# Reading a nanobody interface, one edit at a time

The patch of target considered here is mostly helix, edged by glycine-rich loops. It offers a binder a mixed surface: a few aromatic rings, a proline and a methionine for greasy contact, some acidic side chains, and an arginine on a neighbouring strand. A good partner has to match both the oily parts and the charged ones.

The target is a KTSC domain-containing protein from Longimicrobium sp., and the binder is a nanobody, a single antibody domain that usually binds through three loops, CDR1, CDR2 and CDR3. Every structure and every outcome below is computed from modelled complexes of the two proteins; nothing was measured, and whether any of these designs really binds is unknown.

Target sequence: MQMDYVAVSSSNIAAIAYDDAGRVLGVQFLNGREYRYHGVGRPVYMGFLGAGSKGGYFNDFVKEAYVCTRVR

Starting nanobody: QVQLQESGGGLVQAGGSLRLSCAASGHNFSIAQMGWFRQAPGKEREFVGAIGWKKGGTSYADSVKDRFTISRDNAKNTVYLEMNNLKPEDTAVYYCAAELVDYSDEDVIRFEDYWGQGTQVTVSS

Here is the predicted structure of the unmutated complex.
Amino acid sequence: MQMDYVAVSSSNIAAIAYDDAGRVLGVQFLNGREYRYHGVGRPVYMGFLGAGSKGGYFNDFVKEAYVCTRVR
Amino acid sequence: QVQLQESGGGLVQAGGSLRLSCAASGHNFSIAQMGWFRQAPGKEREFVGAIGWKKGGTSYADSVKDRFTISRDNAKNTVYLEMNNLKPEDTAVYYCAAELVDYSDEDVIRFEDYWGQGTQVTVSS
Repeated sequence: MQMDYVAVSSSNIAAIAYDDAGRVLGVQFLNGREYRYHGVGRPVYMGFLGAGSKGGYFNDFVKEAYVCTRVR
Repeated sequence: QVQLQESGGGLVQAGGSLRLSCAASGHNFSIAQMGWFRQAPGKEREFVGAIGWKKGGTSYADSVKDRFTISRDNAKNTVYLEMNNLKPEDTAVYYCAAELVDYSDEDVIRFEDYWGQGTQVTVSS
């Protein structure tokens, strides 16, 4: 599954991507790790993109709310 | 089936305040998080802010930080957006969004997205 990543400005997160049909949120970290979070709705993705603090949003709304798989 | 009902929009002069409410009603759901988005004419819908339902953490767009406050009433399944020091550029249709968790199937956790119909906020200069 190929996802179109959008770069973001963050101290920890390099880019995020969203597959609307699959409800999959991709997160690439600056340390090179990449995870896919499953069951994520579009409002959460839009909030992630729009949040002033990407790391804060991830920690509060994504990290513990969804099952993830590690890509790399 | 869940419904979101927004209220509190209207016309206000620049520098003024408004408080929006959004109540979730229905059966067999729990709220994971709720938030606010807005759409000005000719622009894409943009994030305003959100609140987590269990821990209550908040997040805001930079453009509204320190002027807008999100709060919640868990007993009423309601989120609020308190908007202060309003500016003409805050003029938009404001939408409530909720992510709900369906526990009807114990083996499968299912997330569903709901949007309100929107409430108009107009800030005159």

Residues are counted straight along each chain, so the nanobody numbers don't follow a standard antibody scheme. On the target, the patch includes R23, the loop around G39 and G41, the helical stretch from R42 to G47, and a second helix carrying Y57, D60, F61 and E64, with Y66 just beyond. Each round changes the best design so far, called the parent sequence. At the outset that is the starting nanobody, which has no dependable modelled pose on the target.

## Round 1: I51T

Position 51 is in the binder's CDR2. Estimate whether I51T, which swaps a greasy side chain for a smaller, more polar one, improves, impairs or maintains binding.

It likely impairs binding, so the parent sequence stays as it is. Neither version settles into a trustworthy pose, so there are no contacts to explain the drop. One possible reason is that threonine gives up some of isoleucine's hydrophobic surface.

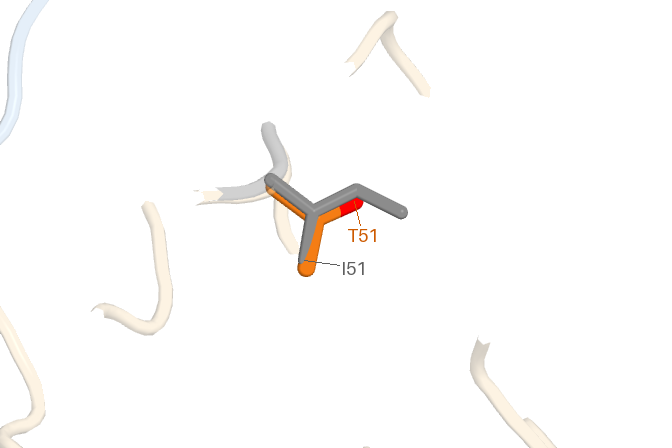
I51T in CDR2, with the old side chain in gray and the new one in orange; no target residue is close enough to be drawn. Only one of the repeated predictions is pictured each time, with dashes for its possible hydrogen bonds; the text counts only contacts that most of the models share.

## Round 2: G52F and S59A

Both edits are in CDR2. G52F puts a large aromatic ring where there was no side chain, and S59A removes a small hydroxyl. Hey, G52F plus S59A: good idea or bad idea for binding?

Bad idea; predicted binding drops, and the parent sequence is kept. With no reliable pose before or after, the model can't say what either residue does at the interface. Nor can it divide the blame, since the two edits arrive together.

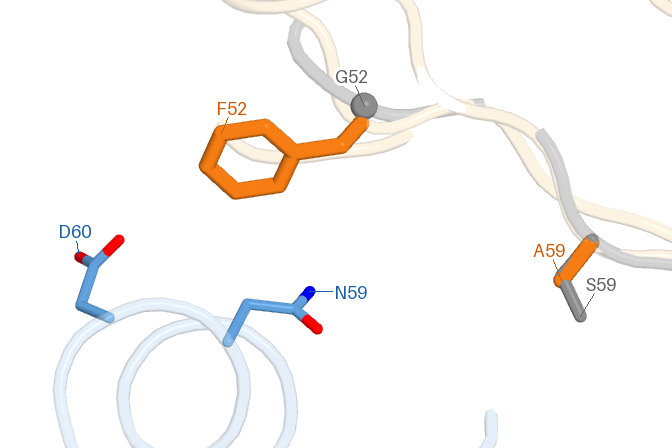
G52F and S59A in CDR2, drawn with the target's N59 and D60.

## Round 3: T58S

Serine keeps threonine's hydroxyl and loses only a methyl group. Claim: the T58S variant and the parent sequence bind the target about equally. True or false?

False; the variant is predicted to bind worse, and the parent sequence carries on unchanged. This is a very small edit in CDR2, and again no firm pose exists on either side of it. The contacts offer no explanation, and the missing methyl is the only chemical difference to point to.

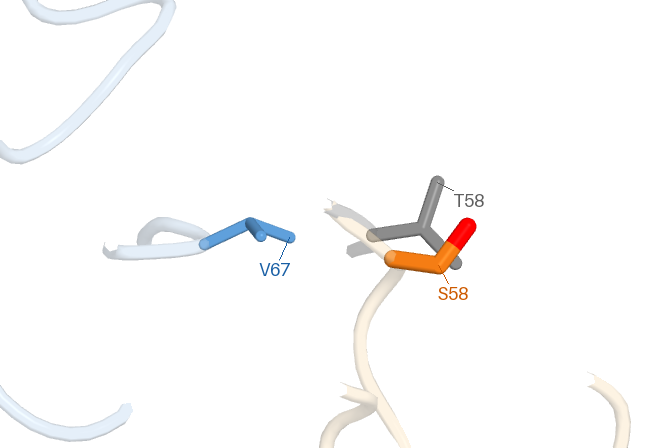
T58S in CDR2, drawn with the target's V67.

## Round 4: F111A and D113N

Now to CDR3. F111A cuts an aromatic ring down to a methyl group, while D113N keeps the size of the side chain but removes its negative charge. Before I put F111A and D113N on the order sheet, tell me: do they hurt binding to the target?

Yes, predicted binding suffers, and the parent sequence is retained. Without a confident pose, it isn't clear what either side chain was touching. The pair gives up both a ring and a charge, and this round can't tell which matters more.

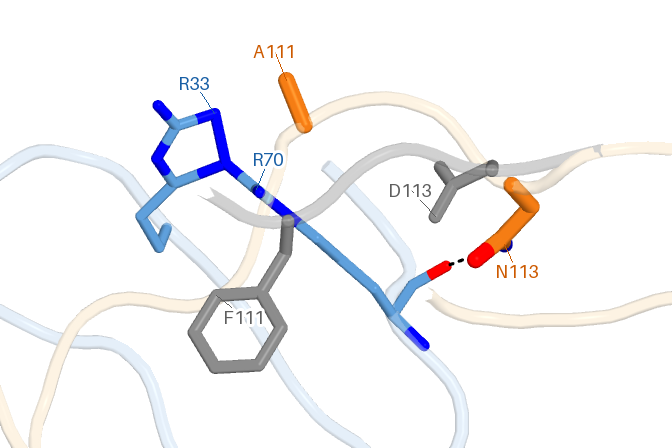
F111A and D113N in CDR3, drawn with the target's R33 and R70.

## Round 5: G52R and E112T

Would you please tell me where the variant with G52R and E112T stands relative to the parent sequence in terms of binding the target? The first edit adds a long, positively charged side chain in CDR2; the second removes a negative charge in CDR3.

It is expected to fall behind the parent sequence, which stays in place. Together the edits make the binder noticeably more positive, but no steady pose shows where those charges would land. The reason stays open.

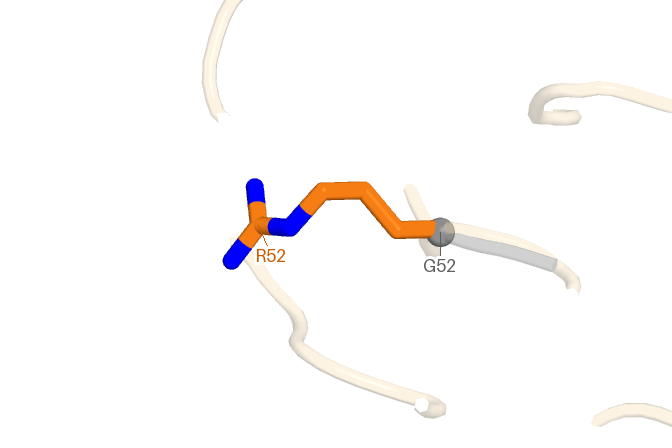
G52R in CDR2; no target residue is close enough to be drawn.

## Round 6: T58W and D113K

T58W brings the largest natural side chain into CDR2, and D113K reverses a charge in CDR3. What does the combination do to binding?

It weakens binding, according to the prediction, so the parent sequence is still the starting nanobody. Once more there is no dependable pose for either version. Bulk at 58 and the flipped charge at 113 are both candidates, and nothing here separates them.

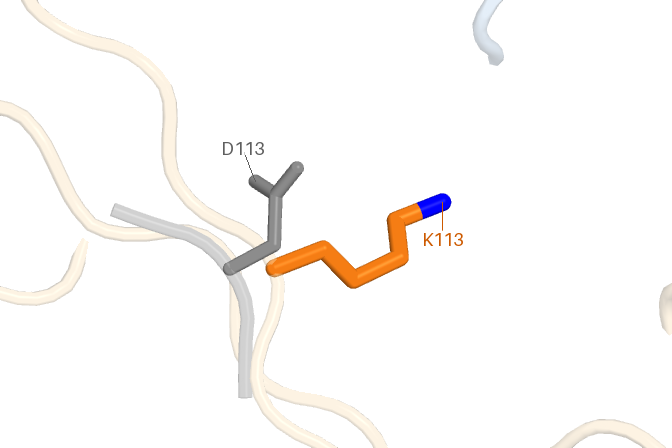
D113K in CDR3; no target residue is close enough to be drawn.

## Round 7: G57R

Glycine 57 is in CDR2 and has no side chain to offer. Arginine is long, flexible and positively charged. Estimate whether G57R improves, impairs or maintains binding.

It likely improves binding, and by a large margin. The variant becomes the new parent sequence. Where the old version had no reliable pose, the model now places R57 against the target's D60, touching it closely and forming a salt bridge. The likely reason is plain charge pairing: a positive side chain meets an acidic one.

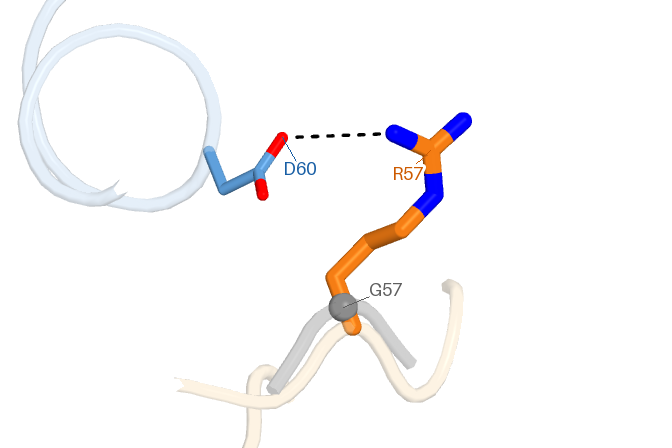
G57R in CDR2, drawn with the target's D60.

## Round 8: Q33A

Hey, Q33A: good idea or bad idea for binding? The position is in CDR1, and the edit trims a polar amide side chain to a methyl group.

Bad idea; predicted binding drops a long way, and the parent sequence keeps Q33. In the parent, Q33 rests against the target's F61, and A33 still does. The recorded losses are in CDR3, where E99 gives up its salt bridge with the target's R23 and F111 no longer touches Y66. D113 does gain a hydrogen bond to the backbone of R42. Alanine's lack of a polar group may contribute, though the contacts don't show how the change reaches CDR3.

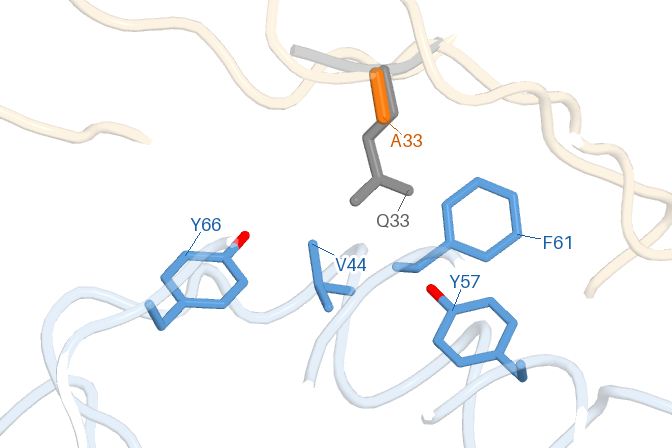
Q33A in CDR1, drawn with the target's V44, Y57, F61 and Y66.

## Round 9: T58F

Claim: the T58F variant and the parent sequence bind the target about equally. True or false? The edit replaces a small CDR2 side chain with an aromatic ring, not far from the target's F61.

False; the variant is predicted to bind worse, so T58 stays. Threonine makes only light contact with F61, and phenylalanine does no better. Elsewhere, Q33 picks up a hydrogen bond to the target's Y66, which makes the result harder to read from contacts. Perhaps the extra bulk simply has no good place to go.

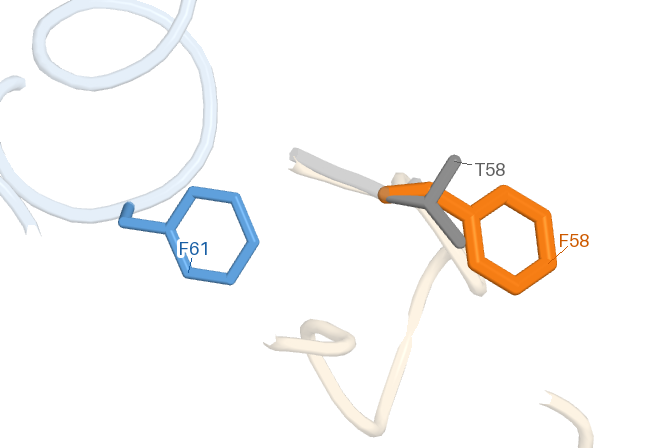
T58F in CDR2, drawn with the target's F61.

## Round 10: G52Y

Before I put G52Y on the order sheet, tell me: does it hurt binding to the target? Here a bare CDR2 glycine becomes a large aromatic residue with a hydroxyl.

Yes, binding is expected to suffer, and the parent sequence keeps G52. The glycine only grazes the target's F61, whereas Y52 makes fuller contact with it, and Q33 gains a hydrogen bond to F61's backbone. Against that, E99 loses its salt bridge with R23. A plausible reading is that so large a side chain disturbs the fit more than its own contact repays.

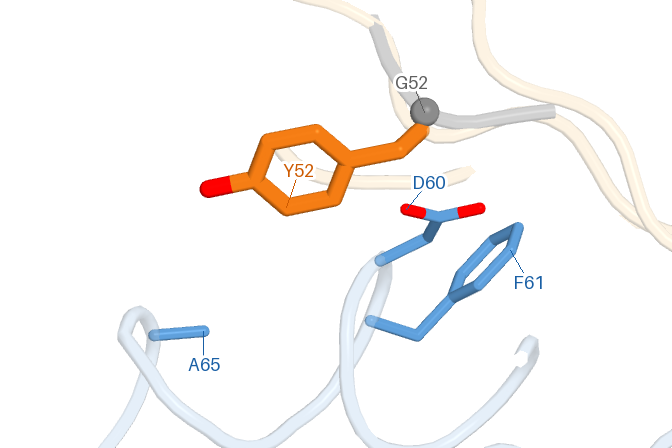
G52Y in CDR2, drawn with the target's D60, F61 and A65.

## Round 11: S59D

Would you please tell me where the S59D variant stands relative to the parent sequence in terms of binding the target? The edit gives a small CDR2 side chain a negative charge.

Far behind, by this prediction, and S59 is kept. In the parent, S59 nestles against two target rings, Y57 and F61. With D59 the modelled pose is no longer dependable, so those contacts can't be relied on. A likely reason is that a charged group is poorly suited to an aromatic spot, all the more with the acidic D60 on the same helix.

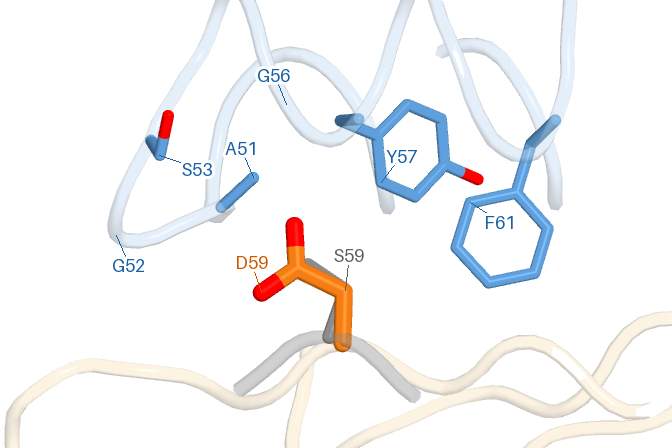
S59D in CDR2, drawn with the target's A51, G52, S53, G56, Y57 and F61.

## Round 12: I51F

What does I51F do to binding? Both side chains are hydrophobic, but the new one is a flat aromatic ring.

Nothing notable; binding is predicted to hold steady, and the parent sequence keeps I51. Isoleucine has only a light touch on the target's F61, and so does phenylalanine. K55 gains a salt bridge with the target's E64, yet the overall prediction doesn't move. The near tie probably reflects one greasy residue standing in for another.

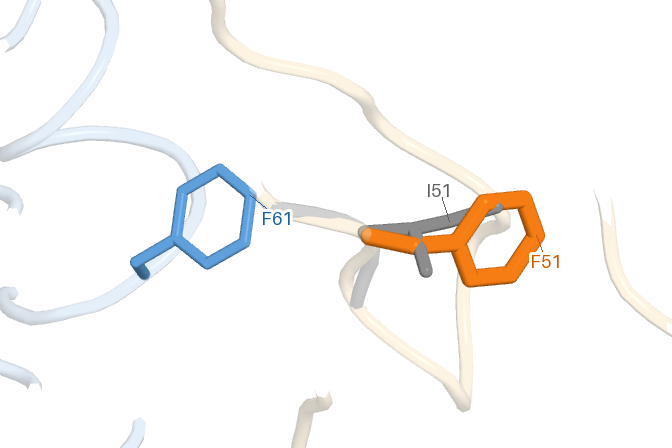
I51F in CDR2, drawn with the target's F61.

## Round 13: T58N

Estimate whether T58N improves, impairs or maintains binding. Asparagine is a little larger than threonine and more polar, with an amide in place of the hydroxyl and methyl.

It likely impairs binding, and severely, so T58 remains. The slight contact with the target's F61 is no longer steady. Two gains elsewhere, a Q33 hydrogen bond to Y66 and a K55 salt bridge with E64, don't rescue the prediction. An amide may be a poor neighbour for an aromatic ring, but greasiness alone isn't the answer at 58, since phenylalanine also fell short there.

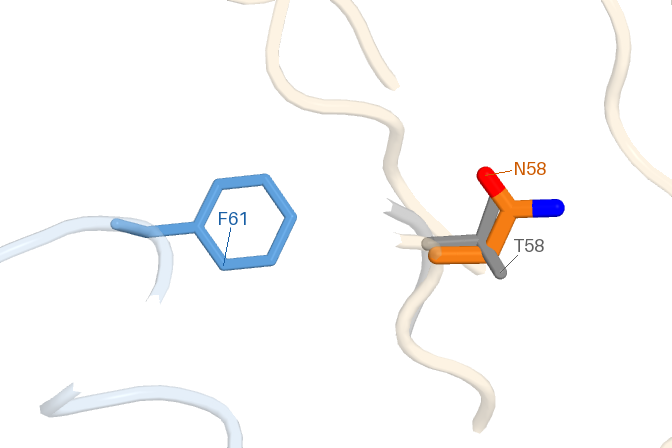
T58N in CDR2, drawn with the target's F61.

## Round 14: A97N

Hey, A97N: good idea or bad idea for binding? Position 97 is at the start of CDR3, where a small alanine sits against the target's P43.

Bad idea; binding is predicted to drop, and A97 is kept. N97 still touches P43, so the direct contact survives. What disappears is nearby: the salt bridge between E99 and R23, and the contact between W115 and the target's M46. The larger, more polar asparagine may fit less neatly against the proline.

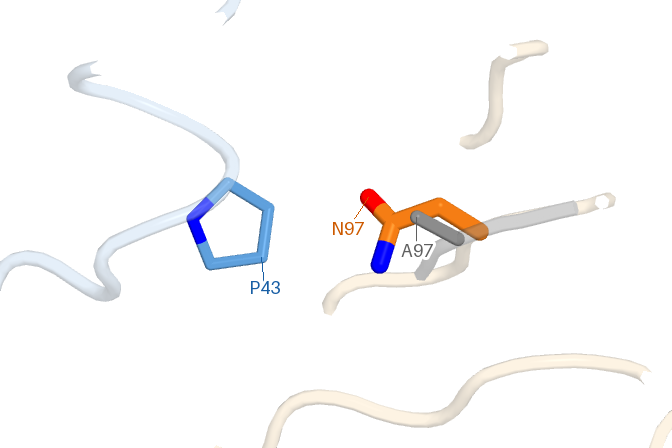
A97N in CDR3, drawn with the target's P43.

## Round 15: G52A

Claim: the G52A variant and the parent sequence bind the target about equally. True or false? This edit adds a single methyl group in CDR2.

False; the variant is predicted to bind better. It becomes the new parent sequence, which now carries both A52 and R57. The glycine only brushed the target's F61, while A52 sits firmly against it. The likely reason is a little extra hydrophobic contact with the ring, from a side chain small enough to fit.

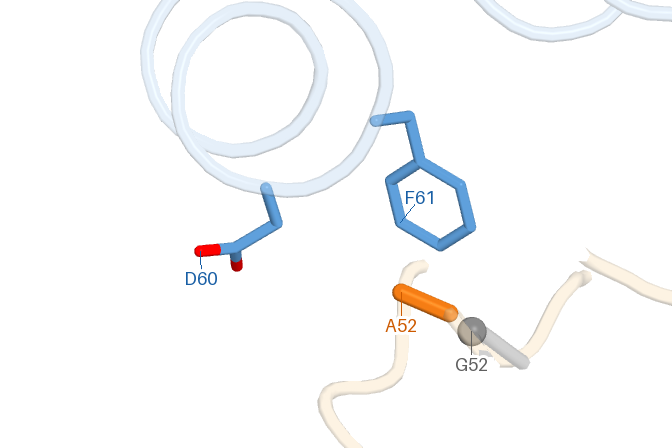
G52A in CDR2, drawn with the target's D60 and F61.

## Round 16: R57F and S59I

Before I put R57F and S59I on the order sheet, tell me: do they hurt binding to the target? One edit trades a positive charge for an aromatic ring, and the other trades a small polar side chain for a bulkier greasy one.

Yes, predicted binding suffers badly, and the parent sequence keeps both R57 and S59. In the parent, R57 pairs with the target's D60, and S59 touches Y57 and F61. The variant has no dependable pose, so none of that can be counted on. Phenylalanine can't form a salt bridge with D60, which probably contributes, but the share owed to S59I is unknown.

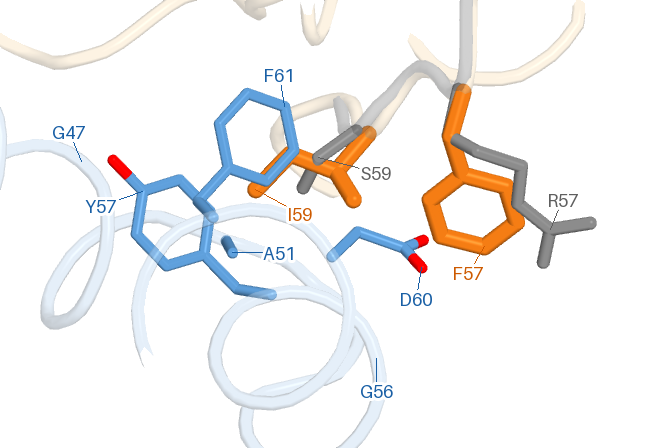
R57F and S59I in CDR2, laid onto the earlier design's pose and drawn with the target's G47, A51, G56, Y57, D60 and F61.

## Round 17: A32L and F111Y

Would you please tell me where the variant with A32L and F111Y stands relative to the parent sequence in terms of binding the target? A32L enlarges a greasy side chain in CDR1, and F111Y adds a hydroxyl to a ring in CDR3.

Well ahead, by this prediction, and it becomes the new parent sequence. A32 had no steady contact with the target; L32 rests on Y66. Y111 keeps its predecessor's contact with Y66 and its backbone hydrogen bond to R23, and adds contact with G39. E99 shifts as well, losing its salt bridge with R23 and its contacts with Y66 but touching V44. More hydrophobic surface around Y66 is a reasonable explanation, though the two edits can't be credited separately.

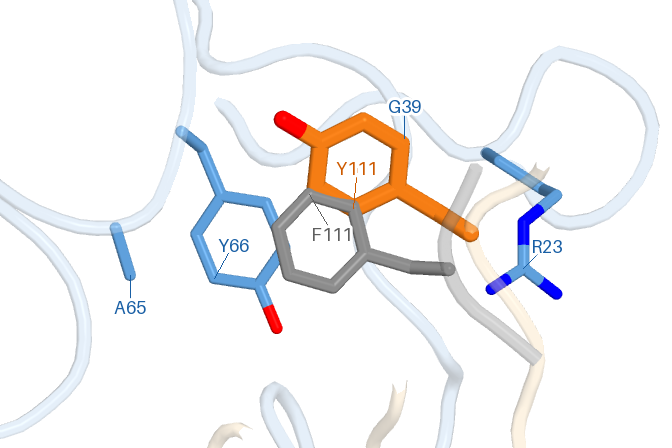
F111Y in CDR3, drawn with the target's R23, G39, A65 and Y66.

## Round 18: E99D

What does E99D do to binding? The negative charge stays, on a side chain one carbon shorter.

Nothing notable; binding is predicted to hold steady, and the parent sequence keeps E99. Both versions hydrogen-bond to the backbone of the target's G41 and touch V44. D99 gives up contact with P43 but gains a salt bridge with R23 and a hydrogen bond to Y66. The preserved charge probably accounts for much of the similarity.

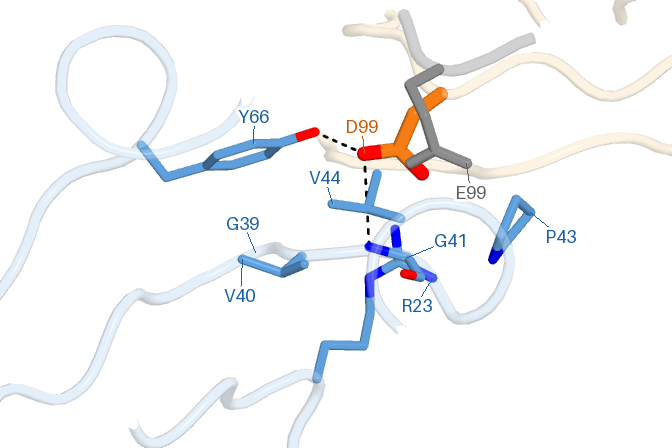
E99D in CDR3, drawn with the target's R23, G39, V40, G41, P43, V44 and Y66.

## Round 19: I51V and D113L

Estimate whether I51V together with D113L improves, impairs or maintains binding. The first edit shortens a greasy CDR2 side chain slightly; the second replaces an acidic CDR3 side chain with a hydrophobic one.

The pair likely impairs binding, by a wide margin, and the parent sequence stands. V51 touches F61 as lightly as I51 did. D113, however, had a salt bridge with R23 and contacts with G41 and P43, and L113 keeps only the one with P43. Y111 also loses its backbone hydrogen bond to R23. Losing the negative charge opposite R23 is the likelier cause, though the edits weren't separated.

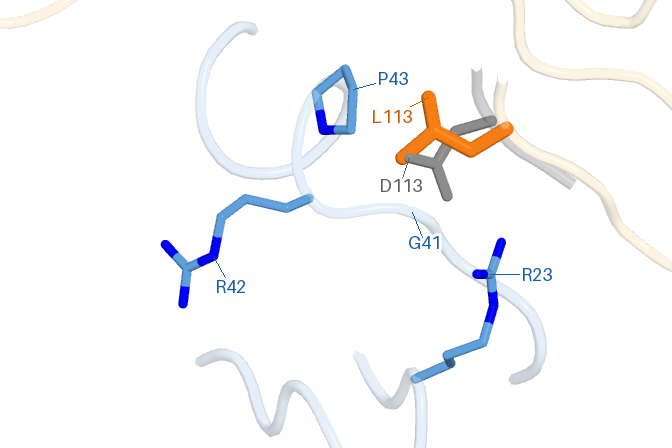
D113L in CDR3, drawn with the target's R23, G41, R42 and P43.

## The design that comes out ahead

The best-ranked design is the one from round 17. It differs from the starting nanobody by A32L, G52A, G57R and F111Y, is predicted to bind far better, and has a confident modelled interface.

Final nanobody: QVQLQESGGGLVQAGGSLRLSCAASGHNFSILQMGWFRQAPGKEREFVGAIAWKKGRTSYADSVKDRFTISRDNAKNTVYLEMNNLKPEDTAVYYCAAELVDYSDEDVIRYEDYWGQGTQVTVSS

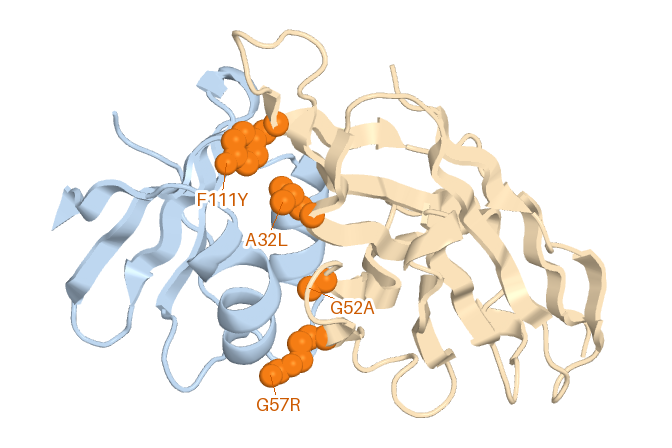
The whole modelled complex, with the target in pale blue, the binder in pale orange, and the side chains that differ from the start as orange spheres.

## What this target wants from a binder

The predictions favor a positive charge at binder position 57, facing the target's D60. Arginine there brought the largest single-edit gain, and the variant that replaced it, alongside S59I, fared far worse.

Around the target's F61, they favor small, well-fitted side chains. At 52, alanine beat glycine, tyrosine did worse than glycine, and phenylalanine and arginine fell short in paired edits. Serine is the safest choice at 59, where aspartate was strongly disfavored. Threonine held its place at 58 against serine, phenylalanine and asparagine, and also against tryptophan in a pair. Position 51 suits a hydrophobic residue: phenylalanine matched isoleucine, while threonine did worse. Q33 should stay, since its loss was costly; in the final model it touches F61 and hydrogen-bonds to Y57.

Near Y66, the favored pair is leucine at 32 and tyrosine at 111, with the credit shared between them. Close to R23 and G41, acidic side chains look right. Glutamate and aspartate are interchangeable at 99, and aspartate at 113 is worth keeping, although every replacement there came with another edit.

The small A97 suits P43 better than asparagine does. The binder's framework helps too: F37 and W115 cover P43 and M46, R45 also meets M46, and the binder's F47 lies against the target's G47, G50 and A51. None of those framework residues was varied, so their value is inferred from contacts alone.

What to avoid, on these predictions, is bulk at 52, a negative charge at 59, and the loss of the charges that face D60 and R23.